# Side-chain swaps in a minibinder against a DUF1843 protein

The surface covered by this binder was a mostly helical stretch of a DUF1843 domain-containing protein from Stappiaceae, rich in nonpolar side chains with some charged residues among them. The 74-residue minibinder laid two helices across it. All structures and binding outcomes here were computed, with nothing measured at the bench.

Target sequence: MKIEIPEEPTHMVTAIVAYAGIAKRLHVELEKHAETAGIDLEAIKSDLLNQAKKTVPHGDFAKDEVGLYHTMFEAIDTIFKPTK

Starting binder: MSDKERTELLFKELRSYHNFIIDLLKEKEKKEKDKSKKKLLKSFRKSIQKFYDSIFSKYKDAYKKIFGEEFDDN

Structure prediction before any mutation:
């Protein structure tokens, strides 16, 4: 029996996509109750999106790791896209 | 399963995947020999940590307002 350490790019992308999917499901569950509880989930969404946009690196190093940061940004953006 | 129980499971799954991503990034940083790439990976890991802390905190506050109790972090 061997335990293989998976290739990091493939597993990292998969893990980030799964994380975003779980975060989206969590947002949807809380959204069911937000109006009744007086919670402005859209304000929370806007704050998190703004924070995510500020974490995207710029400059020459981004070219070497662009795939990883692109995946993170798309995943975070997907959390808050309308499901319609 | 109740909405509360489903929400609790989703918090735990979110944490589990976050921890997995952080561990993968730490392992990649450890193996990376290029000092510039290692610094970039560390910056990325810190960015992911900050985002997780923010979303988890904000959604825990929402959970408390909705269900009337603190989310059990354990």
């Amino acid at each position: 029996m061997k335990i293989e350490i998976p290739e990091e790019p493939t597993h990292m992308v998969t893990a980030i996509v799964a994380y975003a999917g779980i975060a989206k499901r969590l947002h949807v569950e809380l959204e069911k109750h937000a109006e009744t509880a007086g919670i402005d989930l859209e304000a929370i969404k806007s704050d998190l999106l703004n924070q995510a946009k500020k974490t995207v690196p710029h400059g020459d190093f981004a070219k070497d790791e662009v795939g990883l940061y692109h995946t993170m940004f798309e995943a975070i953006d997907t959390i808050f896209k309308p499901t319609k | 399963m109740s909405d509360k129980e489903r929400t609790e499971l989703l918090f735990k799954e979110l944490r589990s995947y976050h921890n997995f991503i952080i561990d993968l990034l730490k392992e990649k940083e450890k193996k990376e020999k290029d000092k510039s790439k290692k610094k970039l990976l560390k910056s990325f890991r810190k960015s992911i940590q900050k985002f997780y802390d923010s979303i988890f905190s904000k959604y825990k506050d929402a959970y408390k307002k909705i269900f009337g109790e603190e989310f059990d972090d354990n």

Each step was built on, and compared with, the best design so far, called the incumbent.

## Step 1: I21F+Y59F

Binder Ile21, in helix 1, touched target Ala15, Ile16 and Tyr19. Binder Tyr59, in helix 2, lay among target Leu26, Leu30, Ile44 and Leu48 and hydrogen-bonded to His27.

The variant was predicted to bind less tightly than the starting design and was dropped. Phe21 added target Met12, while Phe59 gained target Phe80 but lost Ile44, Leu48 and the hydrogen bond. A ring may have been too bulky at 21, though neither swap was tested alone.

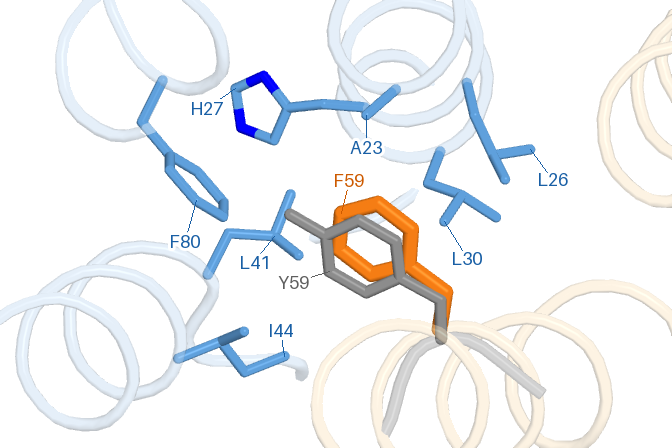
Y59F near target Leu26, His27, Leu30 and Phe80, with the old side chain gray, the new one orange and target residues blue. In every panel, a dashed line is a polar contact in that particular model; only those that persist from model to model count as bonds in the text.

## Step 2: Y52H

Binder Tyr52, in helix 2, rested against target Tyr19. For predicted binding, Y52H was beneficial, and it was carried forward. His52 kept the contact and added a hydrogen bond to that tyrosine, probably because the smaller ring placed a nitrogen within reach of its hydroxyl.

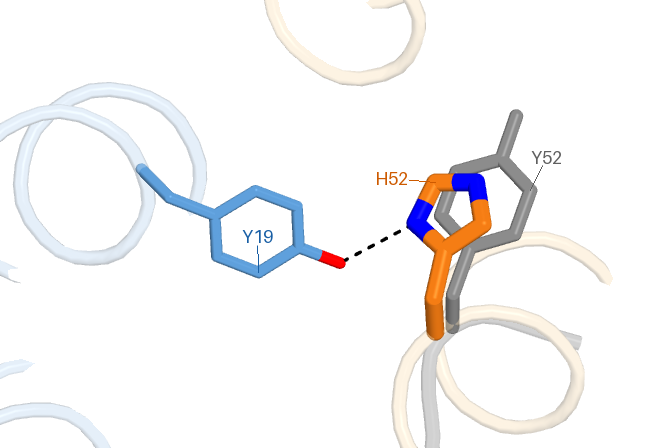
Y52H beside target Tyr19.

## Step 3: L25Y+Y59V

Binder Leu25 touched target Met12, and binder Tyr59 sat against target Leu26, His27, Leu30 and Ile44.

The thing to know about this pair is that it greatly weakened the predicted interaction, so the incumbent stayed. The binder could not be placed reliably, leaving no contacts to interpret. Valine may have been too short to replace a ring.

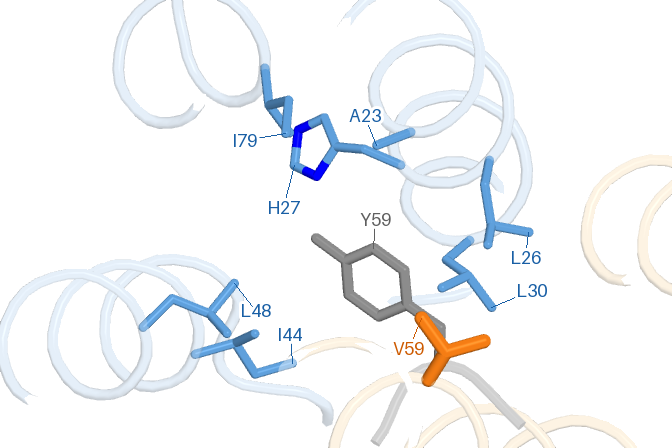
Y59V among target Leu26, His27, Leu30 and Ile44.

## Step 4: Y17G+L40F

Binder Tyr17, in helix 1, covered target Ala18, Tyr19 and Ile22. Binder Leu40, in helix 2, met target Phe61 and Glu65.

According to the prediction, the pair made the binder better at holding the target, and both swaps were kept. Gly17 only grazed target Tyr19, but Phe40 reached target Leu68 and Tyr69, and binder Ser47 gained a hydrogen bond to the latter. The new aromatic packing plausibly outweighed the loss, although removing Tyr17 could itself have helped.

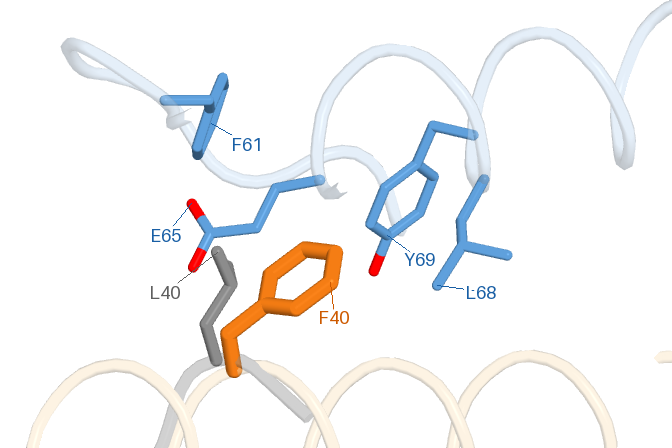
L40F with target Phe61, Glu65, Leu68 and Tyr69.

## Step 5: F40E

Binder Phe40 lay against target Glu65, Leu68 and Tyr69. With F40E in the binder, predicted affinity fell, so phenylalanine stayed. Glu40 turned to target Phe61 and hydrogen-bonded to its backbone, while binder Ser47 lost its bond to target Tyr69. A carboxylate probably suited neither the nonpolar patch nor the nearby target Glu65.

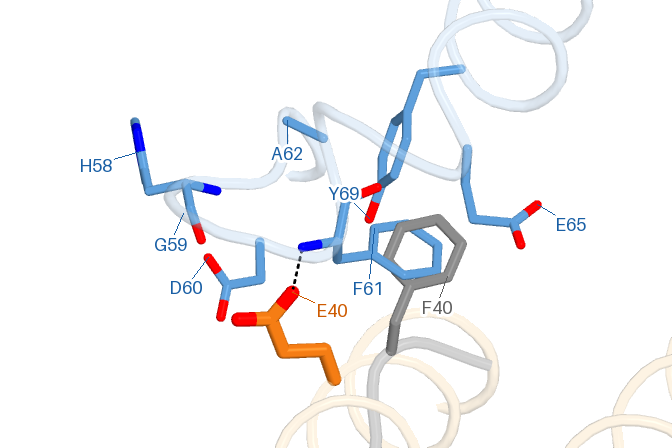
F40E near target Phe61, Glu65 and Tyr69.

## Step 6: F44L+I48V

In helix 2, binder Phe44 contacted target Ile16, Leu68, Tyr69 and Met72, and binder Ile48 shared that methionine.

The modelled complex held together less tightly than the incumbent's, and the pair was discarded. Leu44 retained only target Leu68 and Tyr69, and Val48 scarcely reached Met72. Shrinking side chains on adjacent turns likely left a hydrophobic region underfilled.

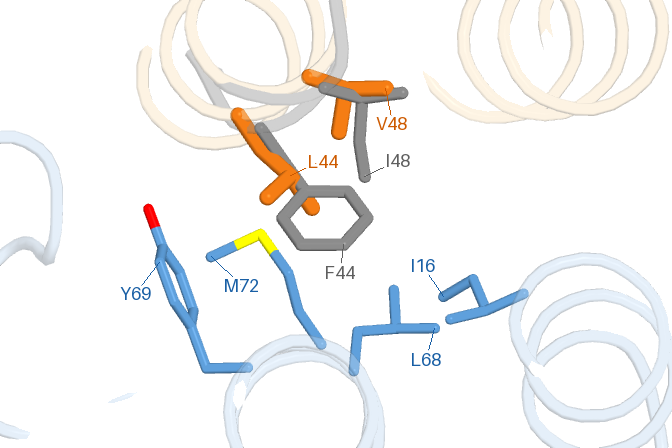
F44L+I48V against target Ile16, Leu68, Tyr69 and Met72.

## Step 7: F44R+A62E

Binder Phe44 bridged target Ile16 and the helix bearing Met72, while binder Ala62 nestled against target Leu30 and Ile39.

For computed binding, these swaps were very harmful, and neither was kept. Arg44 formed a salt bridge with target Glu65 but gave up Ile16 and Met72. Glu62 traded target Leu30 for Ile44. Stripping water from charged groups at nonpolar sites probably cost more than the bridge returned.

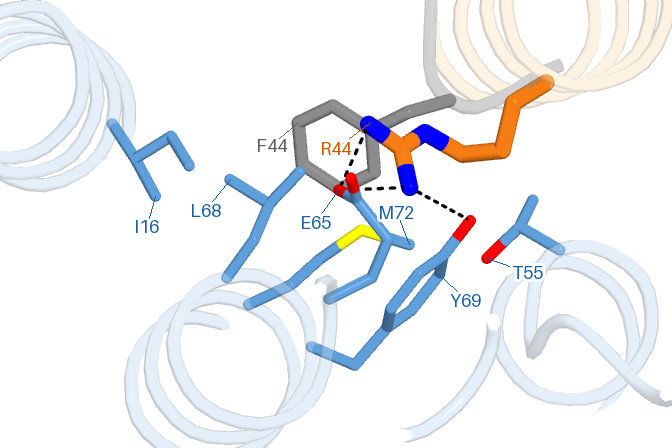
F44R with target Ile16, Glu65, Leu68, Tyr69 and Met72.

## Step 8: L24A+F40N

Binder Leu24 leaned on target Met12, and binder Phe40 on target Glu65, Leu68 and Tyr69.

This pair weakened the modelled interaction, leaving the incumbent in place. Ala24 hardly met target Met12, and Asn40 touched only target Phe61. That shift resembled F40E, suggesting again that a polar group could not replace the ring, though the alanine may have contributed.

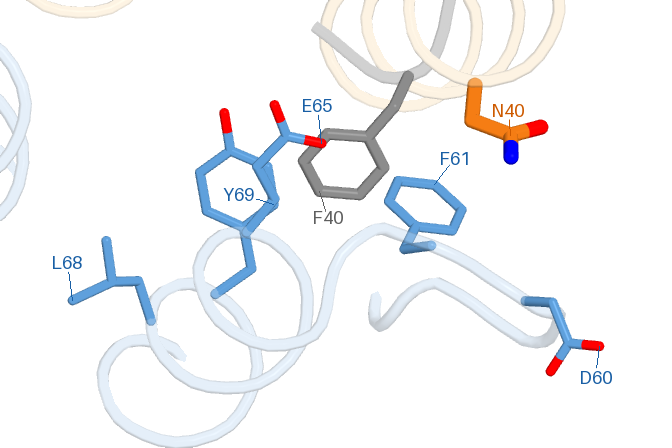
F40N near target Phe61, Glu65, Leu68 and Tyr69.

## Step 9: L14F

Binder Leu14, in helix 1, touched target Tyr19, Ile22 and Ala23. According to the prediction, L14F made the binder no better or worse at holding the target, so leucine remained. Phe14 kept those neighbours and added target Leu26. Leucine apparently already filled the site adequately.

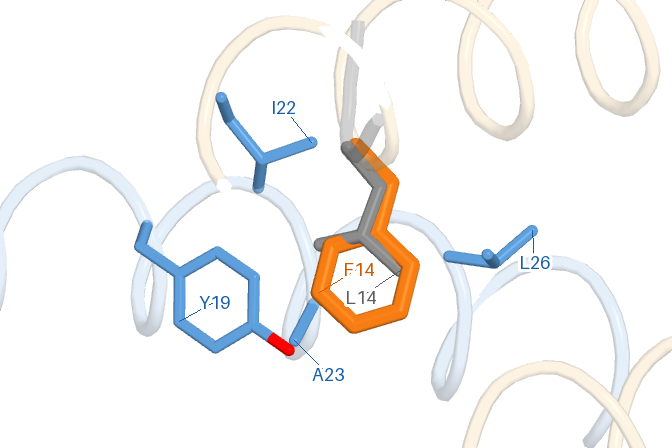
L14F beside target Tyr19, Ile22, Ala23 and Leu26.

## Step 10: F40Q+I66A

Binder Phe40 covered the target's Leu68 and Tyr69. At the other end of helix 2, binder Ile66 contacted target Leu30, His33 and Ile39.

When both swaps went in, expected affinity dropped, and they were set aside. Gln40 met only target Phe61, and Ala66 only target His33. Reduced nonpolar burial at either end could explain the result.

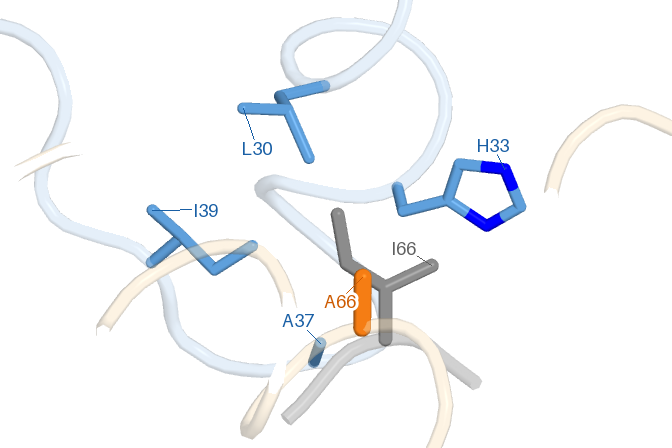
I66A with target Leu30, His33, Ala37 and Ile39.

## Step 11: A62G+Y63R

Binder Ala62 sat against target Leu30 and Ile39, while its neighbour Tyr63 just brushed that leucine.

The variant was predicted to bind far less tightly than the incumbent and was dropped. Gly62 made only marginal contact with target Ile39, Arg63 found no lasting partner, and binder Lys65 lost Ile39. Glycine may also have loosened the helix, since the contact losses seem small for such a decline.

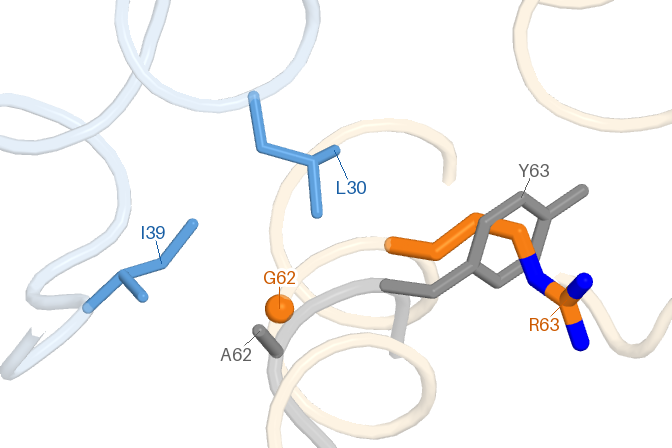
A62G+Y63R near target Leu30 and Ile39.

## Step 12: H18M+Y59M

Binder His18 touched target Tyr19, and binder Tyr59 met target Leu26 and Leu30 while hydrogen-bonding to His27.

For predicted binding, the pair was severely harmful and was not retained. Both methionines kept their predecessors' neighbours, but the hydrogen bond disappeared. The contacts hardly explain so large an effect; flexible chains may have been poor substitutes for flat, rigid rings.

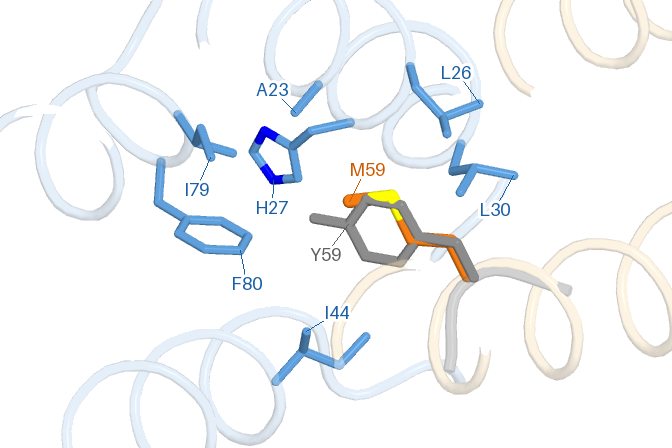
Y59M among target Leu26, His27, Leu30 and Phe80.

## Step 13: K37R+I55V

In helix 2, binder Lys37 skimmed target Asp64 and Glu65, and binder Ile55 touched target Leu48.

Together these swaps weakened the computed interaction, so the incumbent stood. Arg37 formed salt bridges with both acids and Val55 still reached target Leu48, but binder Ser47 lost its bond to target Tyr69. The new charge pairs perhaps could not offset reduced bulk at 55.

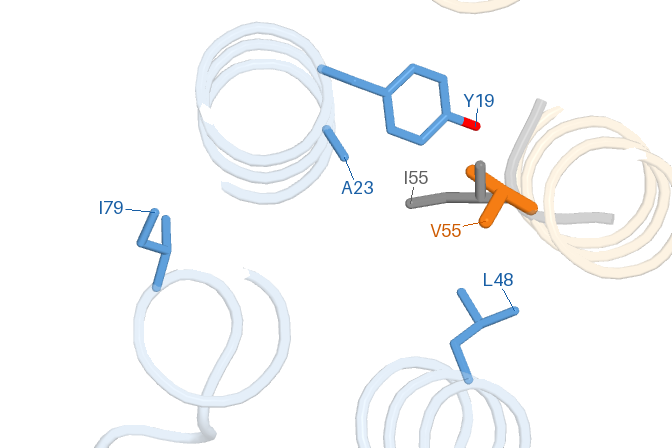
I55V with target Tyr19, Ala23, Leu48 and Ile79.

## Step 14: I55L+Y59F

Binder Ile55 rested on target Leu48, and binder Tyr59 hydrogen-bonded to target His27 beside Leu26 and Leu30.

In the prediction, the binder became better at holding the target, and this variant became the incumbent. Leu55 added target Tyr19, Phe59 exchanged the hydrogen bond for contact with target Phe80, and binder Ser47 bonded to target Thr55. The hydroxyl at 59 therefore looked dispensable. Y59F had fared worse in step 1, so its partner swap or the intervening changes probably mattered.

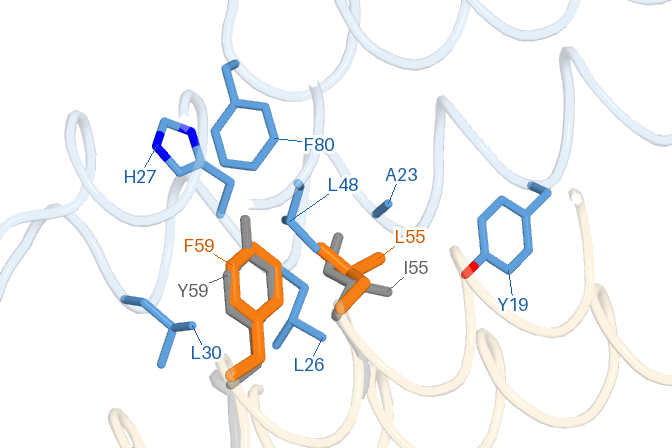
I55L+Y59F among target Tyr19, Leu26, His27, Leu48 and Phe80.

## Step 15: F44V+K58L

Binder Phe44 spanned target Ile16, Leu68, Tyr69 and Met72. Binder Lys58 lay along target Ile44 and Leu48 and formed a salt bridge with Asp47.

With this pair installed, modelled affinity fell sharply, and neither swap survived. Val44 held only target Leu68, while Leu58 preserved the nonpolar contacts without the bridge. A gap left by the ring is a likely cause, possibly compounded by the missing charge.

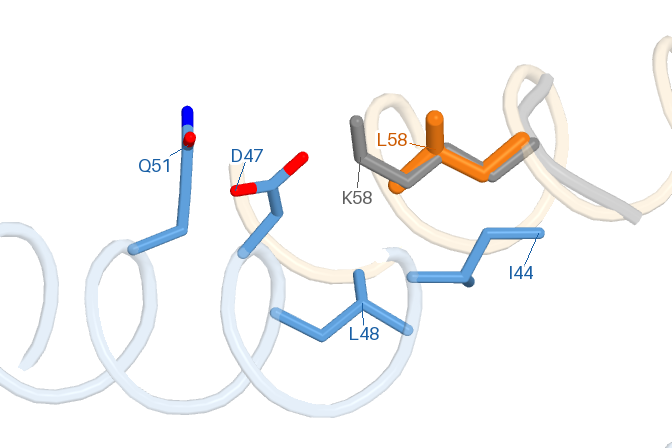
K58L beside target Ile44, Asp47, Leu48 and Gln51.

## Step 16: L10H+S54M

Binder Leu10 touched target Arg25 and Leu26, and binder Ser54 hydrogen-bonded to target Gln51.

The variant was predicted to bind about as tightly as the incumbent, which stayed. His10 kept the same neighbours, and Met54 replaced the hydrogen bond with packing against target Asp47, Leu48 and Gln51, possibly an even trade.

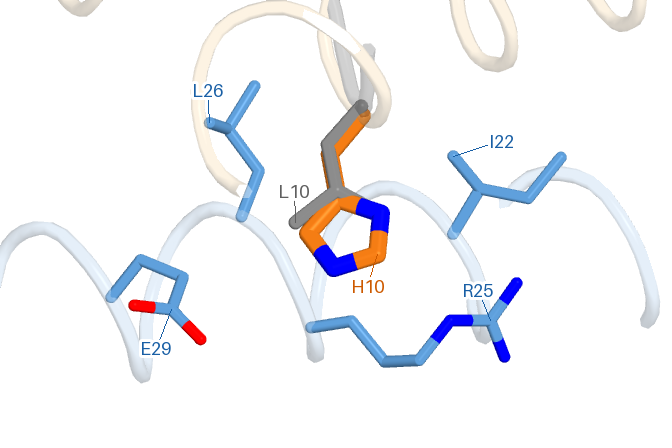
L10H near target Ile22, Arg25, Leu26 and Glu29.

## The final design and what this target wants

The best design carried Y17G+L40F+Y52H+I55L+Y59F and was predicted to bind far better than the start.

Final binder: MSDKERTELLFKELRSGHNFIIDLLKEKEKKEKDKSKKKFLKSFRKSIQKFHDSLFSKFKDAYKKIFGEEFDDN

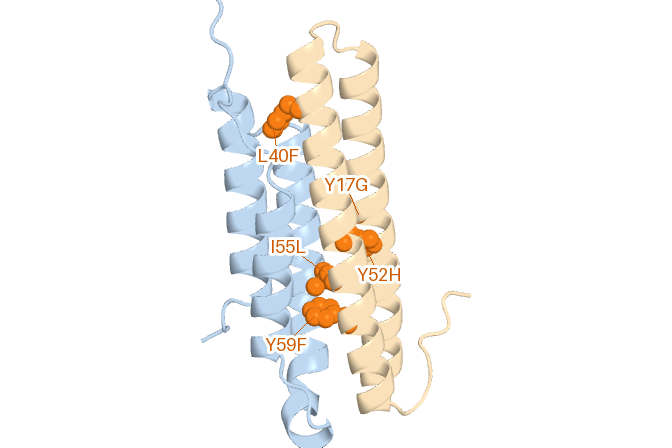
The final complex, with the target pale blue, the binder pale orange and side chains that differ from the start as orange spheres.

The predictions favored a hydrophobic face along binder helix 2, with phenylalanines at 40 and 44 against target Leu68 and Tyr69, leucine at 55, and an aromatic ring at 59 beside target Leu26, His27 and Leu30. They also favored histidine at 52, hydrogen-bonded to target Tyr19. Single swaps supported the choices at 40 and 52, while the rest were inferred from pairs, as was the case for keeping binder Ile21, Leu24, Ile48, Lys58, Ala62 and Ile66.

Binder positions 10, 14 and 54 tolerated the changes tried, and 17 could do without its ring. The predictions argued against polar or charged groups at 40 and 44, smaller side chains at the hydrophobic anchors of helix 2, and glycine or glutamate at 62. New salt bridges did not rescue variants that also gave up nonpolar bulk.